The target is an ESAT-6-like protein from an unclassified Rhodococcus.

Target sequence: MRTDVAHMHATATRVSVLADELWDDVESLRREAEAVMTMDWTGEASDSHAALWQEWVESARAVIGALSGDATLIHRAADQYDAAEVTSASAISKLNMD

Starting antibody Fv, numbered sequentially along each chain: VH: QVQLQESGAEVMKPGASVKISCKATGYTFTSYKIEWVKQRPGHGLEWIGEINPGRNFPYYNEKFKGKATFTADTSSNTAYMQLSSLTSEDSAVYYCARKRGTFDYWGQGTTLTVSS VL: DIELTQSPATLSVTPGDSVSLSCRASQSIINLLHWYQQKSHESPRLLIKYASTLMSGIPSRFSGSGSGTDFTLSINSVETEDFGMYFCQQSYSSVYTFGGGTKLEIK

The two are predicted to dock like this:
């Protein structure tokens, strides 16, 4: 149970780092794509591609937000397990007092 | 230990150029972007732009295009910002910061004073 | 650019008080809002990312909430080390912007 809690925290931290790194990659692609569209394309074709990139970025933001939220929930769940184990151990200790 | 060490304070005359350095230690330099931020009293914090040192790709806030130029030297793990045609409006503290999702580590700041 | 409006501009409090700082965005930024602390003569320090995720090493008396346009940084039982400037920052748009800041000062 203590090993499970430590694993939960480690997993949540890894998910949080993954969310951050995915966001950074999305932003890099967005910026490079914007540079190409601004330099090489003009008029309505450029506007259509900008709108598509914005929509794609919105979807990526939603996924990143969900991953960050999952990491937070996992951390809270691990803390609840720790609190419950401390309470149970204290109660068992009191019962075992002869 | 992640650390960003900026170059020292600068006093410059109007019309000159200055190059501020930001040396990164404690992580893989090419894996994360370096952000540049300007802080003037009464003007808060302004994002100048960033450089992706792994792709050698700078990206600028439009407000600072023509003013700031970003480069990175992956052999010395150092990012640079050059400010050109200095005016009194460029007097500020300039920070570099690492981006991993957010600006999680900041340099100590470089104070630039432009005086006539 | 997305404007972030922080209020109040200044909070004068006594250690032990609980406070809330507001950041309002000019359009929805989902949860891509981050909070920084800056003490006098220091660089900014990331406190909270993605509206509510407390960074490692930041005391639990700090918390963040909100989504969309309205965000709050709360400090339960302010300590003397908490005085300084607090900034919000959005990473929703391609141009990152900061709020104007809230100064937390001793009364």
């Amino acid at each position: 149970m203590r090993t499970d809690v430590a694993h939960m925290h480690a997993t949540a931290t890894r998910v949080s780092v993954l969310a951050d790194e995915l966001w950074d990659d999305v932003e890099s692609l967005r910026r490079e794509a914007e540079a190409v569209m601004t330099m090489d394309w003009t008029g309505e074709a450029s506007d259509s591609h900008a709108a598509l990139w914005q929509e794609w970025v919105e979807s990526a933001r939603a996924v990143i937000g969900a991953l960050s939220g999952d990491a937070t929930l996992i951390h809270r769940a691990a803390d609840q397990y720790d609190a419950a184990e401390v309470t149970s151990a204290s109660a068992i200790s009191k019962l075992n007092m002869d | 230990q992640v650390q960003l060490q900026e170059s020292g304070a600068e006093v410059m005359k109007p019309g000159a150029s200055v190059k501020i350095s930001c040396k990164a230690t404690g992580y893989t330099f090419t894996s994360y972007k370096i952000e540049w931020v300007k802080q003037r009293p009464g003007h808060g914090l302004e994002w100048i732009g960033e450089i992706n040192p792994g792709r050698n790709f700078p990206y600028y806030n439009e407000k600072f295009k023509g003013k700031a130029t970003f480069t990175a030297d992956t052999s010395s793990n150092t990012a640079y910002m050059q400010l050109s045609s200095l005016t009194s409006e460029d007097s500020a503290v300039y920070y570099c910061a690492r981006k991993r999702g957010t600006f999680d580590y900041w340099g100590q700041g470089t104070t630039l004073t432009v005086s006539s | 650019d997305i404007e972030l409006t922080q209020s109040p501009a200044t909070l004068s409090v006594t250690p032990g008080d609980s406070v809330s700082l507001s950041c309002r965005a000019s359009q929805s930024i989902i949860n891509l809002l981050h909070w920084y602390q800056q003490k006098s003569h220091e660089s900014p320090r990331l406190l909270i990312k993605y509206a509510s995720t407390l960074m490692s090493g930041i005391p639990s008396r700090f918390s963040g909430s909100g989504s969309g346009t309205d965000f709050t940084l709360s400090i339960n039982s302010v300590e003397t080390e908490d005085f300084g400037m607090y900034f919000c920052q959005q990473s929703y748009s391609s141009v990152y912007t900061f709020g104007g800041g809230t100064k937390l000062e001793i009364k």

All structures and outcomes are computed rather than measured, with each edit's effect inferred from how a model rates the predicted interface.

## Design 1: VL L32F/S94W

VL L32 rests on target W23 and R61, and VL S94 makes a backbone hydrogen bond to target R31. With L32F/S94W, the modelled interface improves, and this becomes the parent sequence.

F32 adds target I64 to the old contacts. W94 keeps the backbone bond and lies against target W23, E27, R30 and V57. The extra packing probably outweighs the hydrogen bonds lost to target S28 and D20, though neither edit can be credited alone.

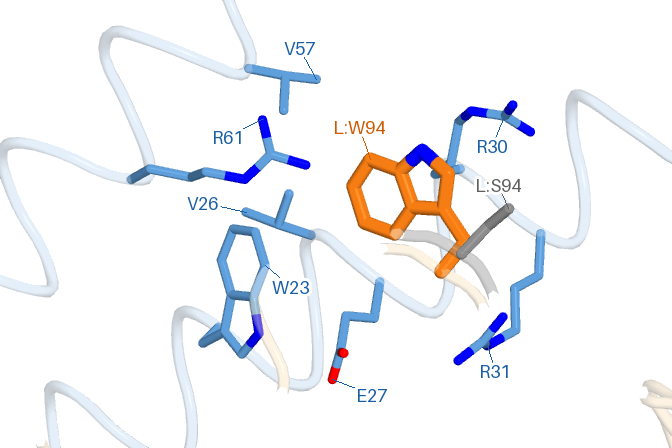
VL S94W, old side chain gray and new orange, with target residues including W23, E27, R30 and V57 in blue. Only one of the repeated predictions is pictured each time, with dashes for its possible hydrogen bonds; some don't hold up in repeat predictions, and the text doesn't count them.

## Design 2: VH K99H

K99H replaces a CDR-H3 lysine that forms salt bridges with target D24 and E27. Predicted binding is about the same, so the parent sequence stands.

H99 only grazes those acids. New salt bridges from VH K33 to target D24 and VH R100 to target E21 may compensate.

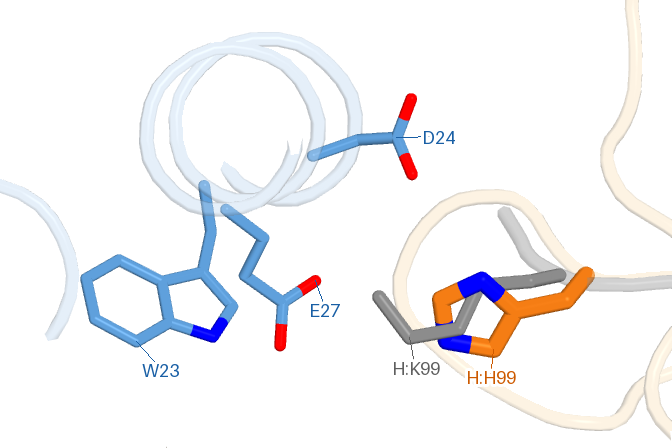
VH K99H beside target W23, D24 and E27.

## Design 3: VH K99Y

K99Y removes the same salt bridges to target D24 and E27. The design is predicted to bind more tightly, and the edit is carried forward.

Y99 packs against target E27 and hydrogen-bonds to it, while VH K33 pairs with target D24. Tyrosine seems to offer a combination of packing and polar contact that lysine and histidine do not achieve here.

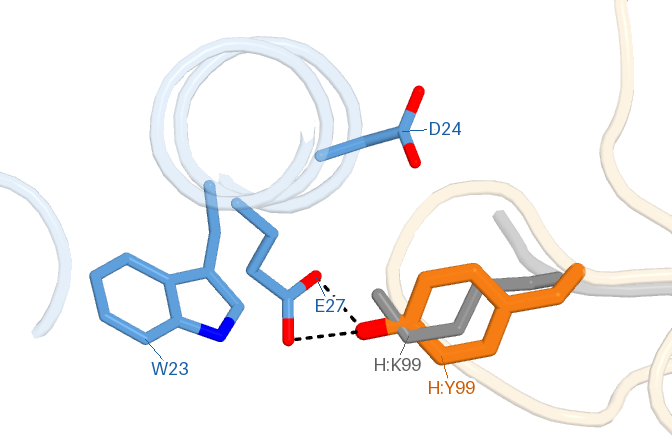
VH K99Y beside target W23, D24 and E27.

## Design 4: VH P53L

VH P53, in CDR-H2, has no consistent contact with the target. P53L leaves the modelled interface comparable and is not kept.

Leucine also fails to engage the target, which likely explains the indifference, although neighbouring VH N52 regains a hydrogen bond to target S28.

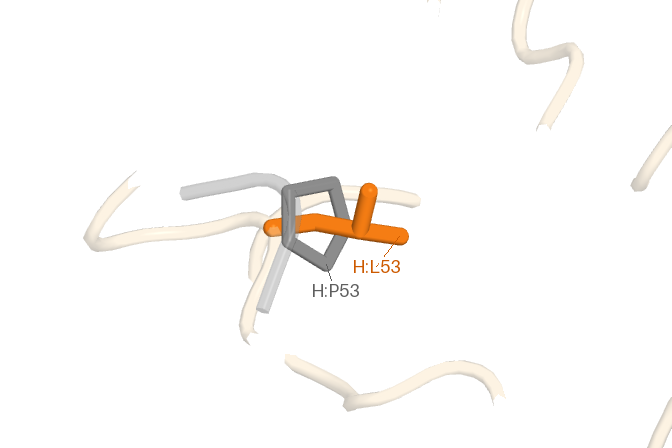
VH P53L, with no target residue near enough to draw.

## Design 5: VH E50L

E50L alters a CDR-H2 glutamate that lies against target R31 and forms a salt bridge with it. Predicted affinity hardly moves, and E50 stays.

Leucine still packs against R31, suggesting that the charge is dispensable while the contact remains.

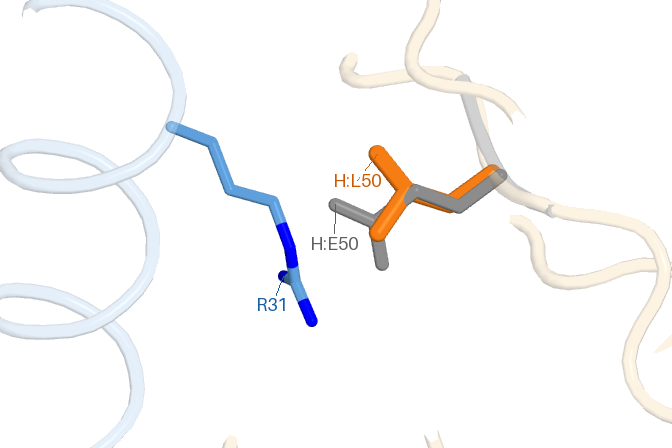
VH E50L next to target R31.

## Design 6: VL F32V/S93Q

VL F32 covers target W23, R61 and I64, whereas VL S93 only brushes target E27 and R61. F32V/S93Q is a far poorer predicted binder and is dropped.

The model cannot place this design reliably, so its contacts are unknown. Valine may be too short to fill the ring's space, but S93Q could also contribute.

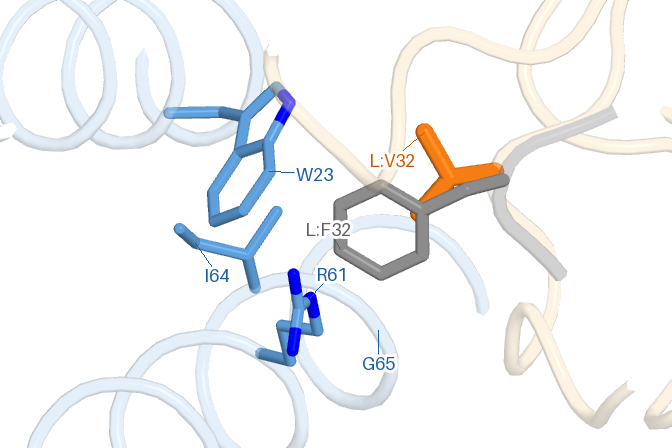
VL F32V overlaid on the parent sequence's pose, with target W23, R61, I64 and G65.

## Design 7: VH Y99F/VL S91P

VH Y99 packs against and hydrogen-bonds to target E27, and the backbone of VL S91 bonds to target W23. Together, Y99F/S91P are predicted to destabilize the complex, and neither is kept.

P91 preserves the backbone bond, but F99 scarcely reaches target D24 or E27. The missing hydroxyl is a plausible cause, although proline may also strain CDR-L3.

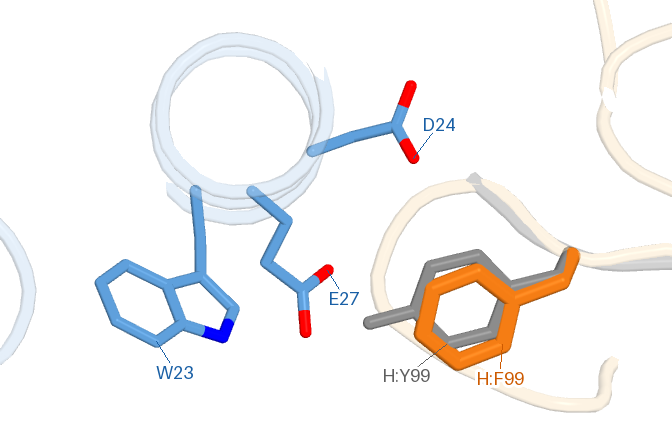
VH Y99F near target W23, D24 and E27.

## Design 8: VH R55A

R55A removes a CDR-H2 salt bridge to target E32. The modelled complex is about as stable as before, and the parent sequence is retained.

Alanine makes only marginal contact with E32. The charge pair probably adds little, perhaps because water competes for both partners.

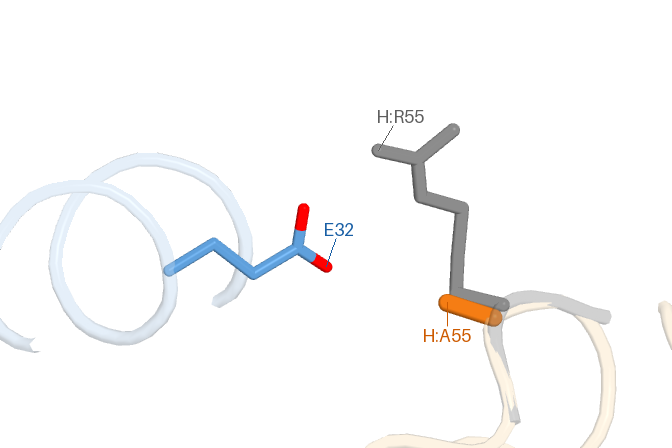
VH R55A next to target E32.

## Design 9: VL Y96P

VL Y96, in CDR-L3, hydrogen-bonds to target E27 and R31 and leans on E27. Y96P makes little difference to predicted binding and is not adopted.

Proline only grazes R31. New packing of VH W47 against target R31 and VL W94 against target V26 may offset the loss.

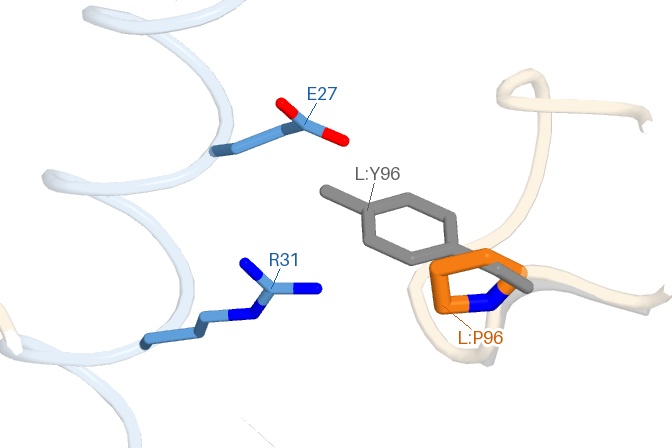
VL Y96P with target E27 and R31.

## Design 10: VH Y59F

VH Y59, in CDR-H2, lies against target R31 and E34 and hydrogen-bonds to E34. After Y59F, expected affinity is essentially unchanged, so tyrosine stays.

F59 loses the E34 contacts but remains against R31, suggesting that the ring matters more than its hydroxyl.

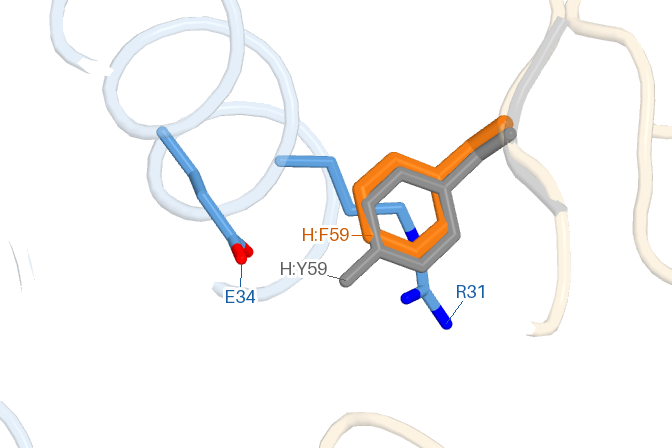
VH Y59F with target R31 and E34.

## Design 11: VL Y50F/T53N

In CDR-L2, VL Y50 sits on target I64 and S68, and VL T53 hydrogen-bonds to target T72. Y50F/T53N is a better predicted binder and becomes the parent sequence.

F50 keeps the same packing, N53 only skims the target, and VL S52 now packs against T72. Y50 has lacked its hydrogen bond to target D20 since design 1, so shedding the hydroxyl may ease burial. The contacts do not clearly explain the gain or show which edit supplies it.

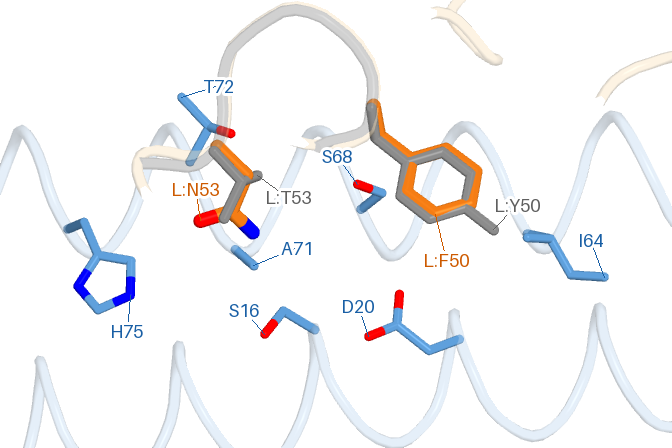
VL Y50F/T53N among target residues including D20, I64, S68 and T72.

## Design 12: VL S91N

S91N changes a CDR-L3 serine whose backbone bonds to target W23. The modelled interface holds steady, and the parent sequence stands.

Asparagine makes the same bond, as proline does, so this contact seems largely independent of the side chain.

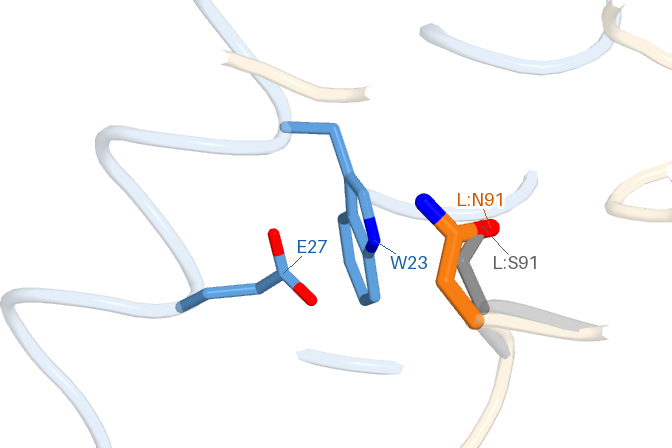
VL S91N near target W23 and E27.

## Design 13: VL F32I

F32I replaces the CDR-L1 ring that spans target W23, R61 and I64. This design is predicted to bind more weakly, so F32 stays.

Isoleucine reaches W23 and R61 but, like the original leucine, misses I64. VL N31 also loses its packing against target G65, and VL Y92 its hydrogen bond to target E58. Hydrophobicity alone appears insufficient without the ring's reach, a reading that also fits the design containing F32V.

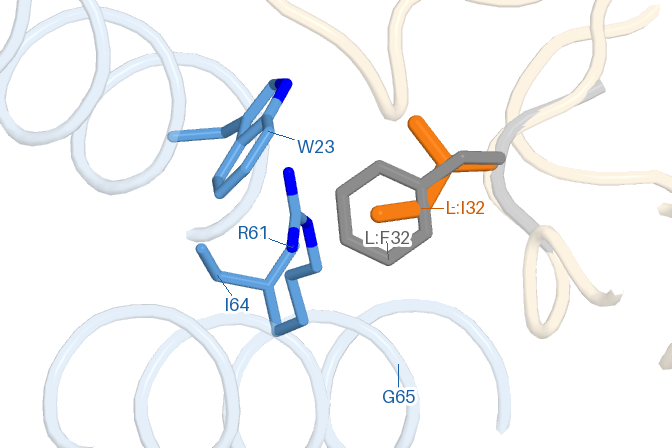
VL F32I facing target W23, R61, I64 and G65.

## Design 14: VH F57N

VH F57, in CDR-H2, rests on target R31, E32 and A35. F57N is a comparable predicted binder and is not carried forward.

Asparagine retains only a glancing contact with E32, so this ring's packing apparently contributes little.

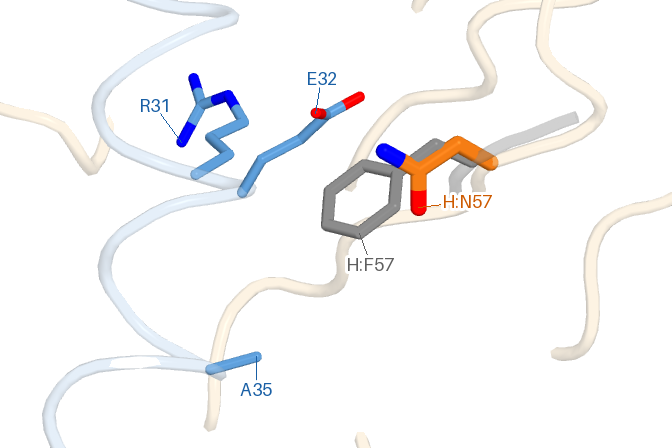
VH F57N beside target R31, E32 and A35.

## Design 15: VH Y59N

Y59N removes the tyrosine that packs against target R31 and E34 and hydrogen-bonds to E34. The modelled interface deteriorates sharply, and the edit is discarded.

N59 touches and hydrogen-bonds to R31 but loses E34. VH K33 gives up target D24 and S28 to pair with target E27, and VH E50 comes close to that same acid. Since Y59F loses E34 without penalty, the likelier cause is loss of the ring and the accompanying rearrangement of charges.

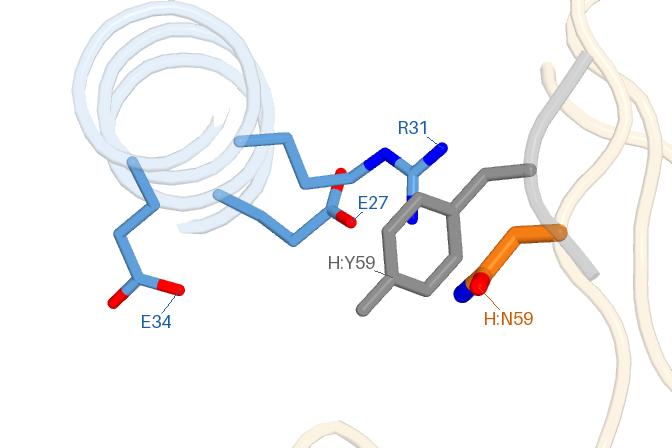
VH Y59N with target E27, R31 and E34.

## Final sequence and lessons

The best overall is design 11, which carries VH K99Y and VL L32F/Y50F/T53N/S94W. It is a far better predicted binder than the start, and its interface is modelled with confidence.

Final sequence: VH: QVQLQESGAEVMKPGASVKISCKATGYTFTSYKIEWVKQRPGHGLEWIGEINPGRNFPYYNEKFKGKATFTADTSSNTAYMQLSSLTSEDSAVYYCARYRGTFDYWGQGTTLTVSS VL: DIELTQSPATLSVTPGDSVSLSCRASQSIINFLHWYQQKSHESPRLLIKFASNLMSGIPSRFSGSGSGTDFTLSINSVETEDFGMYFCQQSYSWVYTFGGGTKLEIK

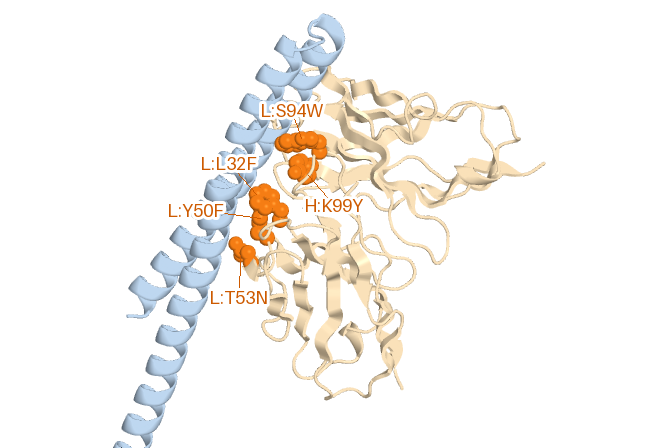
The final complex, with the target pale blue, the binder pale orange and side chains that differ from the start as orange spheres.

The predictions favor aromatic side chains laid against this target's helices. VL F32 and W94, introduced together, cover the patch around target W23, V57, R61 and I64, with separate evidence for the ring at VL 32. At VH 99 they favor tyrosine, which both packs against and hydrogen-bonds to target E27. At VH 59, either tyrosine or phenylalanine serves against target R31. VL F50 and N53 are favored as a pair near target I64, S68 and T72.

The salt bridges from VH E50 and R55 and the rings of VH F57 and VL Y96 can each be lost singly with little predicted effect. The edits to avoid are smaller aliphatic residues at VL 32, asparagine in place of the ring at VH 59, and the combination VH Y99F/VL S91P.